An isoleucine juts from a helix of our target, a helix-turn-helix domain protein from Paenibacillus, offering a greasy foothold among charged neighbours. How might a 63-residue minibinder use it? Every structure and binding effect here is a model prediction, not an experimental finding.

Target sequence: MAIGQFGPALEEVLKRKGETRGAAGAAAHVDASLIGKIIKGTRKPSEEVMASTTTHYDDGQLYIAAAGEVTGGAFAPWLNNVDLHRASVLIKSIEEIKEVLAISGQAPISKTNEQIDESERQQIKRLLMETVEAITALTHLAAVLCKEYSFSWLATWKEHRSMLKAKKYMK

Starting binder: MTHDEFLDSPDGQRFAKALISYHVNAEPTKDPRDFGRYVAANFPGDDPDEMARAYEFWLRNRR

The predicted pose of the binder on its target:
Amino acid sequence: MAIGQFGPALEEVLKRKGETRGAAGAAAHVDASLIGKIIKGTRKPSEEVMASTTTHYDDGQLYIAAAGEVTGGAFAPWLNNVDLHRASVLIKSIEEIKEVLAISGQAPISKTNEQIDESERQQIKRLLMETVEAITALTHLAAVLCKEYSFSWLATWKEHRSMLKAKKYMK
Amino acid sequence: MTHDEFLDSPDGQRFAKALISYHVNAEPTKDPRDFGRYVAANFPGDDPDEMARAYEFWLRNRR
């Protein structure tokens, strides 16, 4: 379930950075006991706590967990039972990209929704599912690269948005 | 030695470099001998048999 990943993500970020629950509480302007309850999953993190802690720790896993919390699970989840070594994640990302490519020729994307039959709908659904698998793998890759090589997650996405605006893909 | 500790070791880093190359430039199979042949052709400083054994271990232990 995507809801409830923020607490475990915060605990892992604190462990990786050698930070206390008290430090997290100070960053979010709450006491350490509330941080402990959020980590245990007995209290739901507020949007303010999530915004303060993500901005403070600037960690991709924590941002991904916060996005899942806010969207009710309508975003790529953090995977807690896979290899997260930078080489492993890169290879998984390559594999998922290749799977999307391999099935793209079968998807009847030139047809409208009114033109497809049930078999064609299933081919489009398969492309959709491979697409979200690729998004999940690539999202993990971005987080792992930021963690491993000390890139700012937030700055990376701000730079990306600036480039999209310069190219006129966003206003 | 854990899987992550191997991947960070000097031998593991050579393996990972070849493995990434294989996934980018070829169509990987589950047969470790195919990877060994790829290493022999593309990484002449590395031992293909050792790399094939590492690949077999990798395939068994991927999550």

That isoleucine is Ile91, and the binder's Leu19, Ile20, His23 and Trp58 gather around it. Along the target's preceding loop, the binder's Asp4, Leu7 and Asp8 meet His85, while its Arg63 pairs with Asp83. Salt bridges also join binder Asp8 to target Arg86, and binder Arg62 to target Glu95.

Each candidate mutates the best binder so far, the incumbent, which stays unless beaten.

## Positions 58 and 62

Are p.Trp58Phe and p.Arg62Asn bad news for binding? Yes, predicted binding suffers. Tryptophan rests against target Ser88 and Ile91, which the smaller phenylalanine only grazes. Neutral asparagine gives up the salt bridge to target Glu95. Either loss could be responsible.

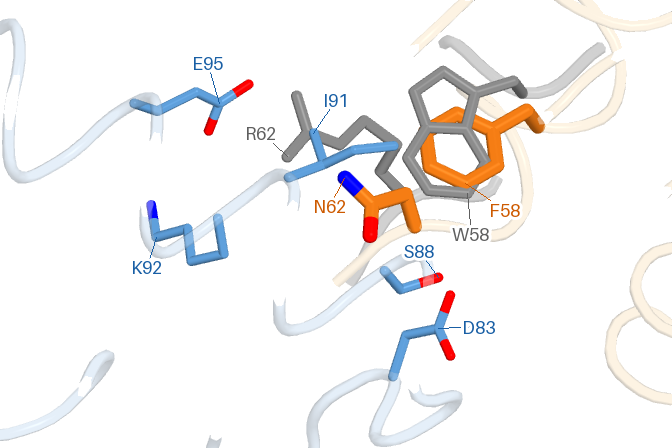
Mutations p.Arg62Asn and p.Trp58Phe near target Ser88, Ile91 and Glu95, with old side chains gray, new ones orange and target residues blue. Dashes in these pictures mark polar contacts in a single prediction; the text follows the consensus of the predictions, so the two can differ.

## Positions 4 and 24

Suppose p.Asp4Glu with p.Val24Ala impairs recognition of the target: true? No, predicted recognition stays about steady. Glutamate keeps the charge but loosens the contact with target His85. Valine and alanine alike only brush target Ile94 and Lys98, so there seems little to lose.

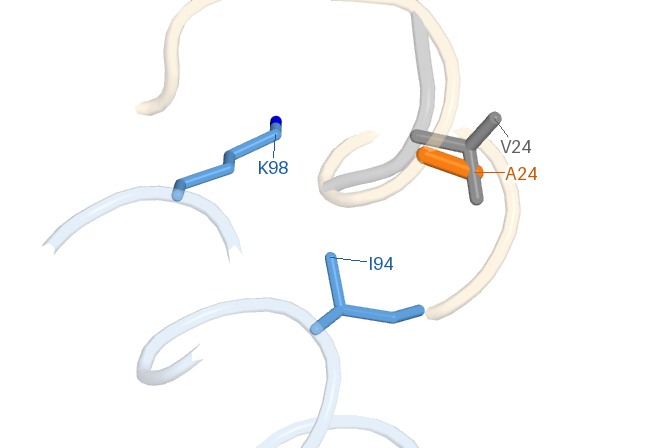
Mutation p.Val24Ala beside target Ile94 and Lys98.

## Positions 20 and 23

Do p.Ile20Tyr and p.His23Tyr strengthen or weaken binding? They are predicted to weaken it. Tyr20 keeps target Leu90 but trades Ile91 for Ile94. Tyr23 still lies against target Ile91 and Glu95, without histidine's hydrogen bond to the latter. Two bulky rings may fit poorly together here.

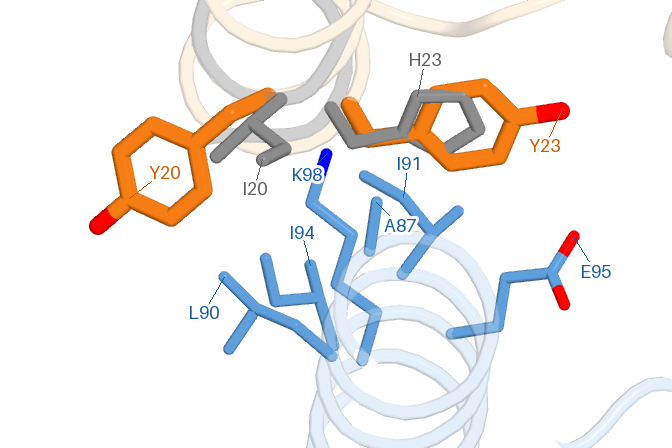
Mutations p.His23Tyr and p.Ile20Tyr facing target Leu90, Ile91, Ile94 and Glu95.

## Positions 8 and 62

How would you characterise p.Asp8Gln with p.Arg62His? Strongly unfavourable: predicted binding drops sharply. No reliable bound arrangement emerges, so we cannot read the new contacts. The mutations remove the charges that pair with target Arg86 and Glu95, plausibly loosening both ends of the interface.

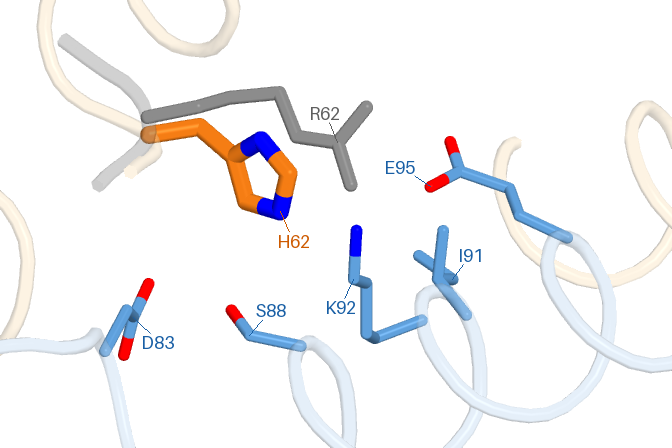
Mutation p.Arg62His near target Asp83, Lys92 and Glu95.

## Positions 8 and 23

Where does p.Asp8Lys with p.His23Asn land relative to the incumbent? Far below it in the prediction, again with uncertain placement. Lysine brings positive charge where aspartate engaged target His85 and Arg86, and asparagine removes the ring that covered target Ile91. Repulsion and lost packing are both possible causes.

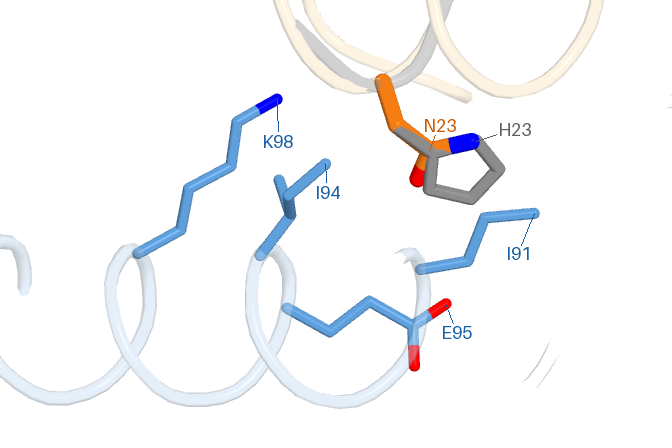
Mutation p.His23Asn near target Ile91, Glu95 and Lys98.

## Positions 4 and 24 again

Would you expect p.Asp4Thr with p.Val24Ala to destabilise the complex? No, computed stability is much the same. Threonine skims target Asp83 and His85, where aspartate sat against His85, and Ala24 just reaches target Ile94. Apparently position 4 can do without its charge.

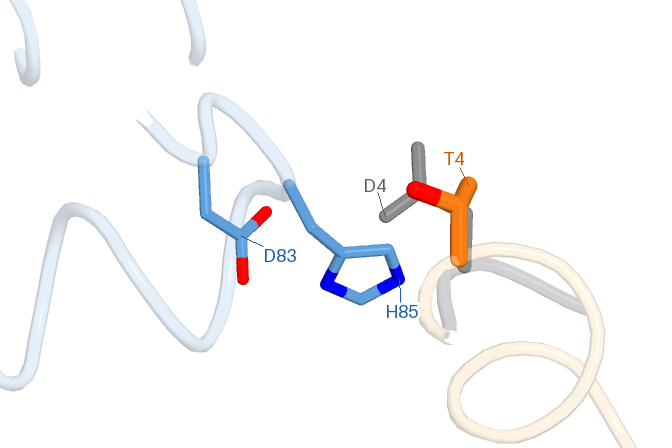
Mutation p.Asp4Thr beside target Asp83 and His85.

## Positions 4 and 63

Do p.Asp4Leu and p.Arg63Gln spell trouble? Yes, predicted binding suffers badly. Leucine makes only glancing contact with target His85. Glutamine holds target Asp83 by a backbone hydrogen bond, losing arginine's salt bridge and its packing on target Val82. Binder His23 also loses its hydrogen bond to target Glu95, so the damage may be spread out.

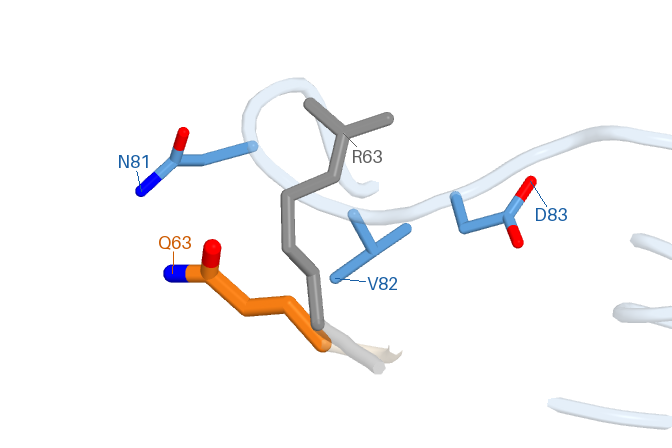
Mutation p.Arg63Gln beside target Asn81, Val82 and Asp83.

## Position 3

Is it true that p.His3Leu impairs recognition? No, predicted recognition improves, and this becomes the incumbent. Histidine grazes target Asp83 and Ser88, leucine only Asp83, and binder Asp4 now sits near that like-charged Asp83. The contacts do not explain the gain, though leucine's liking for helices might help the binder's first helix.

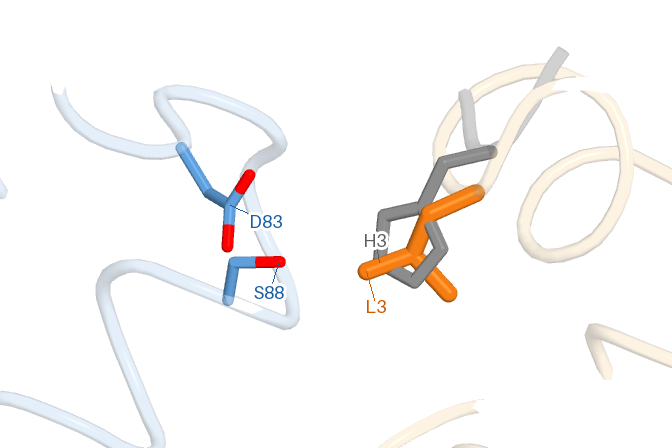
Mutation p.His3Leu near target Asp83 and Ser88.

## Position 19

Does p.Leu19Phe strengthen or weaken binding? The prediction is that it weakens it. Both side chains lean on target Ile91, but with phenylalanine present, binder His23 stops packing against target Glu95. The larger ring may crowd its neighbour one helical turn away.

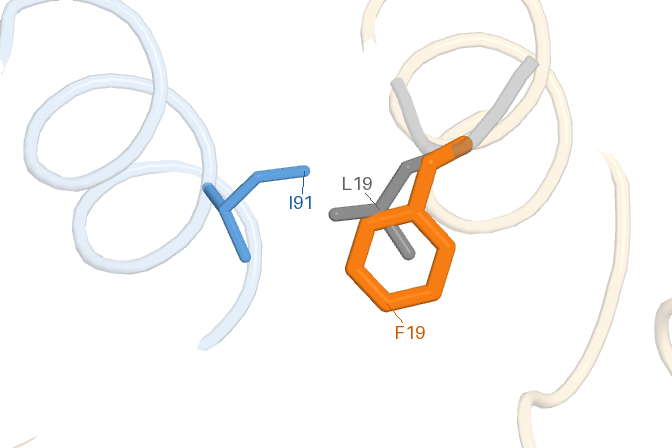
Mutation p.Leu19Phe against target Ile91.

## Positions 26 and 62

What is the effect of p.Ala26Glu with p.Arg62His? Unfavourable: modelled binding declines. Glu26 keeps alanine's backbone hydrogen bond to target Lys98 but forms no salt bridge with it. His62 abandons target Glu95 and hardly reaches Asp83, which looks the likelier cost.

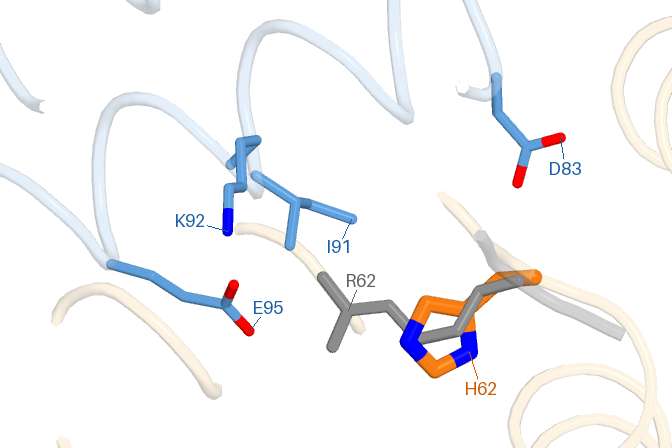
Mutation p.Arg62His near target Asp83 and Glu95.

## Position 63

Where does p.Arg63Tyr stand against the incumbent? Far below it, as predicted. Arginine hydrogen-bonds to target Asn81 and Asp83 and pairs with Asp83's charge. Tyrosine instead settles against target Leu79, Val82, Leu84 and Lys92. Meanwhile binder Trp58 leaves target Ser88, and binder Arg62 nears the like-charged target Lys92. New packing seems a poor exchange for those polar links.

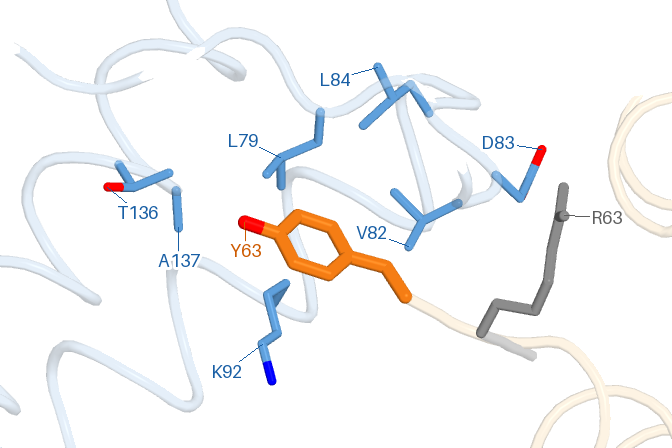
Mutation p.Arg63Tyr among target Leu79, Val82, Asp83, Leu84 and Lys92.

## Positions 58 and 63

Should p.Trp58Phe with p.Arg63Lys destabilise the complex? No, it is predicted to be stabilised, and both mutations are carried forward. Phenylalanine touches target Ser88 and Ile91 more lightly than tryptophan. Lysine keeps the positive charge and the backbone hydrogen bond to target Asp83 and rests on Val82, but loses the salt bridge and the bond to Asn81. These contacts leave the gain unexplained, and neither mutation can claim it alone.

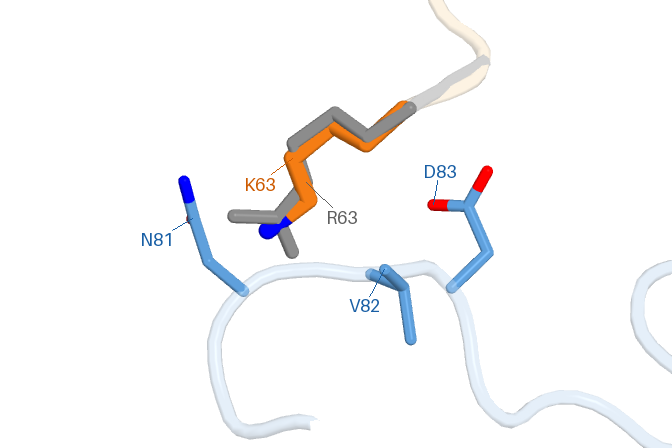
Mutation p.Arg63Lys beside target Asn81, Val82 and Asp83.

## Positions 4 and 26

Is p.Asp4Ile with p.Ala26Tyr bad news? Yes, computed binding falls. Isoleucine stays against target His85 and removes the like-charge encounter with Asp83, while Tyr26 preserves the backbone bond to target Lys98. That sounds harmless, and the contacts offer no clear cause.

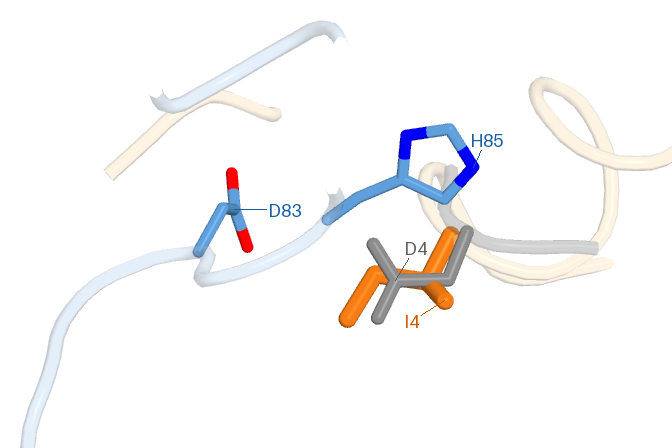
Mutation p.Asp4Ile beside target Asp83 and His85.

## Positions 20 and 62

True or false: p.Ile20Leu with p.Arg62His impairs recognition? True, and severely in the prediction. Leucine covers target Leu90 and Ile91 as isoleucine does. But His62 forfeits the bridge to target Glu95, and binder Lys63 shifts from target Asp83 to Asn81. The binder's tail may be losing its hold, though leucine's different branching could also matter.

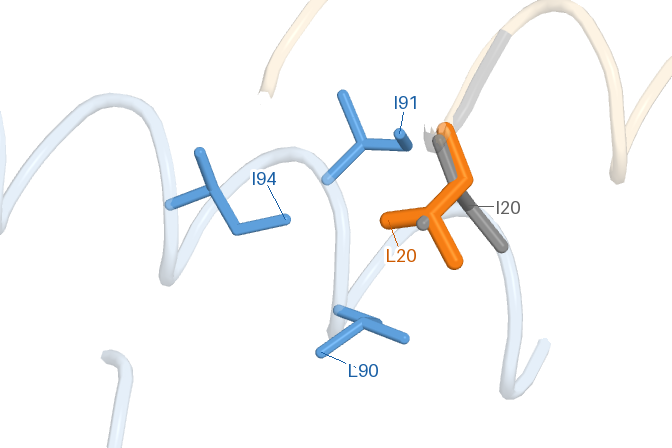
Mutation p.Ile20Leu against target Leu90, Ile91 and Ile94.

## Positions 13 and 62

Is binding stronger or weaker with p.Gln13Ala and p.Arg62Ser? It is predicted to be weaker. Alanine drops glutamine's faint contact with target Arg86. Short, uncharged serine cannot replace the bridge to target Glu95, probably the greater loss, and binder Asp4 also slips off target His85.

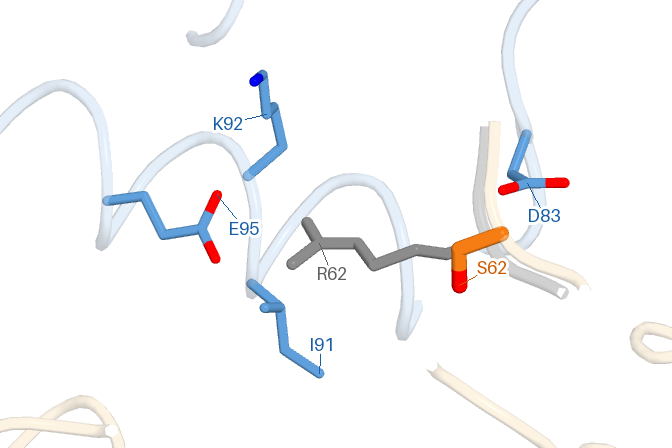
Mutation p.Arg62Ser near target Asp83 and Glu95.

## Positions 26 and 62 again

How would you describe p.Ala26Leu with p.Arg62Trp? Very unfavourable: predicted binding falls steeply. Leu26 retains the backbone bond to target Lys98. Tryptophan spreads over target Asp83, Ile91, Lys92 and Glu95, while binder Asp4 loses target His85. On this largely charged patch, a broad ring seems no substitute for arginine's salt bridge.

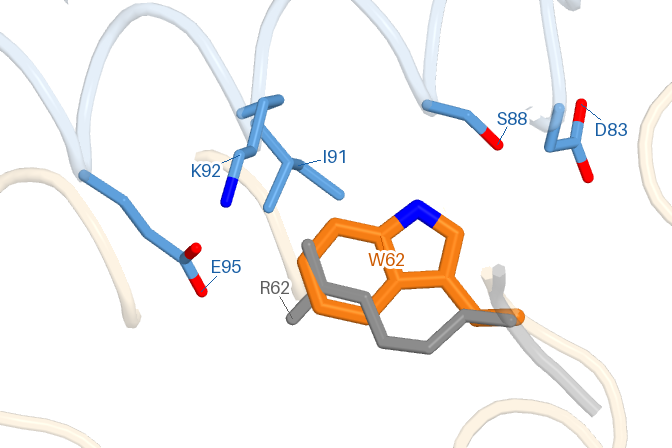
Mutation p.Arg62Trp against target Asp83, Ile91, Lys92 and Glu95.

## Positions 13 and 19

Where does p.Gln13Arg with p.Leu19Trp land? Below the incumbent in predicted binding. Arg13 makes no lasting target contact, whereas glutamine brushed the positively charged target Arg86. Tryptophan adds target Ser88 to leucine's contact with Ile91. As with phenylalanine, extra bulk at position 19 may be unwelcome.

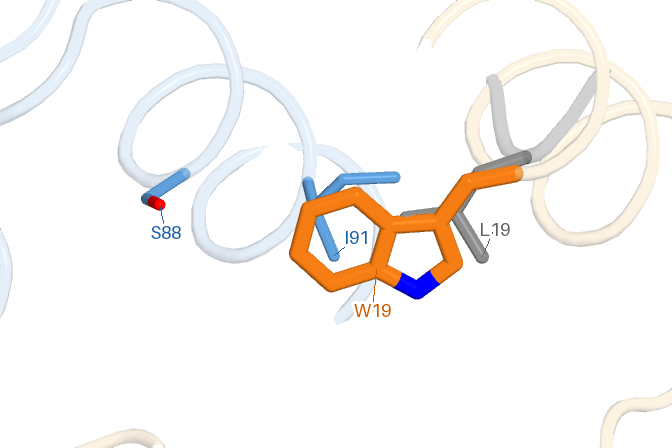
Mutation p.Leu19Trp against target Ser88 and Ile91.

## Positions 19 and 23

Would p.Leu19Ala with p.His23Phe destabilise the complex? No, the model finds it more stable, and both mutations are kept. Alanine largely withdraws from target Ile91. Phe23 retains histidine's packing on target Ile91 and Glu95 and the backbone bond to Lys98, though not the contact with Ile94. Binder Val24 now engages target Ile94 and Lys98, and binder Phe58 closes on Ile91. Shrinking one side chain may let the others settle, but only the pair is tested.

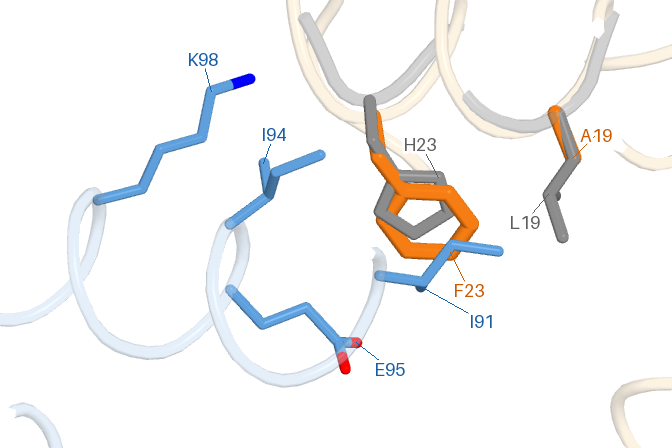
Mutations p.His23Phe and p.Leu19Ala facing target Ile91, Ile94, Glu95 and Lys98.

## What the target asks for

That candidate is the best overall, carrying p.His3Leu, p.Leu19Ala, p.His23Phe, p.Trp58Phe and p.Arg63Lys. Its predicted binding is far better than the starting binder's, and its interface is modelled with confidence.

Final binder: MTLDEFLDSPDGQRFAKAAISYFVNAEPTKDPRDFGRYVAANFPGDDPDEMARAYEFFLRNRK

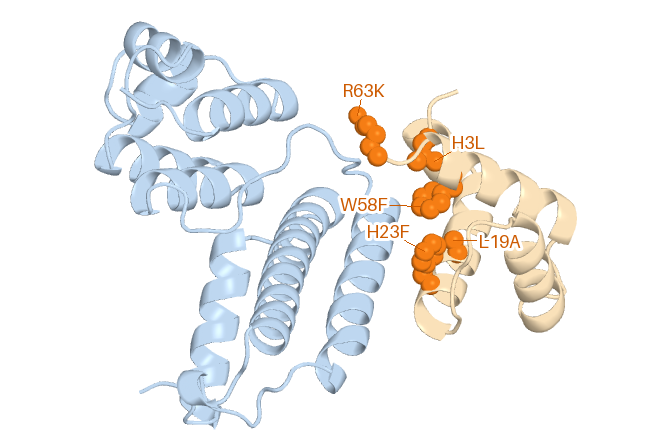
The final complex, with the target pale blue, the binder pale orange and side chains that differ from the start as orange spheres.

So what do the predictions favour? At the centre, they favour a fitted hydrophobic cover for target Leu90, Ile91 and Ile94, supplied by binder Ile20, Phe23, Val24 and Phe58, with a small residue at 19 alongside Phe23. The backbone at binder positions 23, 24 and 26 holds target Lys98, and enlarging Ala26 shows no benefit.

Around that centre, they favour complementary charge: binder Asp8 for target His85 and Arg86, and binder Arg62 for target Glu95. Every candidate replacing either fares worse, although each carries a second mutation. Binder position 63 suits a long, positive side chain beside target Val82 and Asp83. On the binder's first helix, leucine is preferred to histidine at 3, Leu7 supports target His85, and position 4 tolerates aspartate, glutamate or threonine.

The predictions discourage aromatic bulk at binder position 19, paired tyrosines at 20 and 23, and trading the charges at 62 or 63 for large rings, however much of the target those rings touch.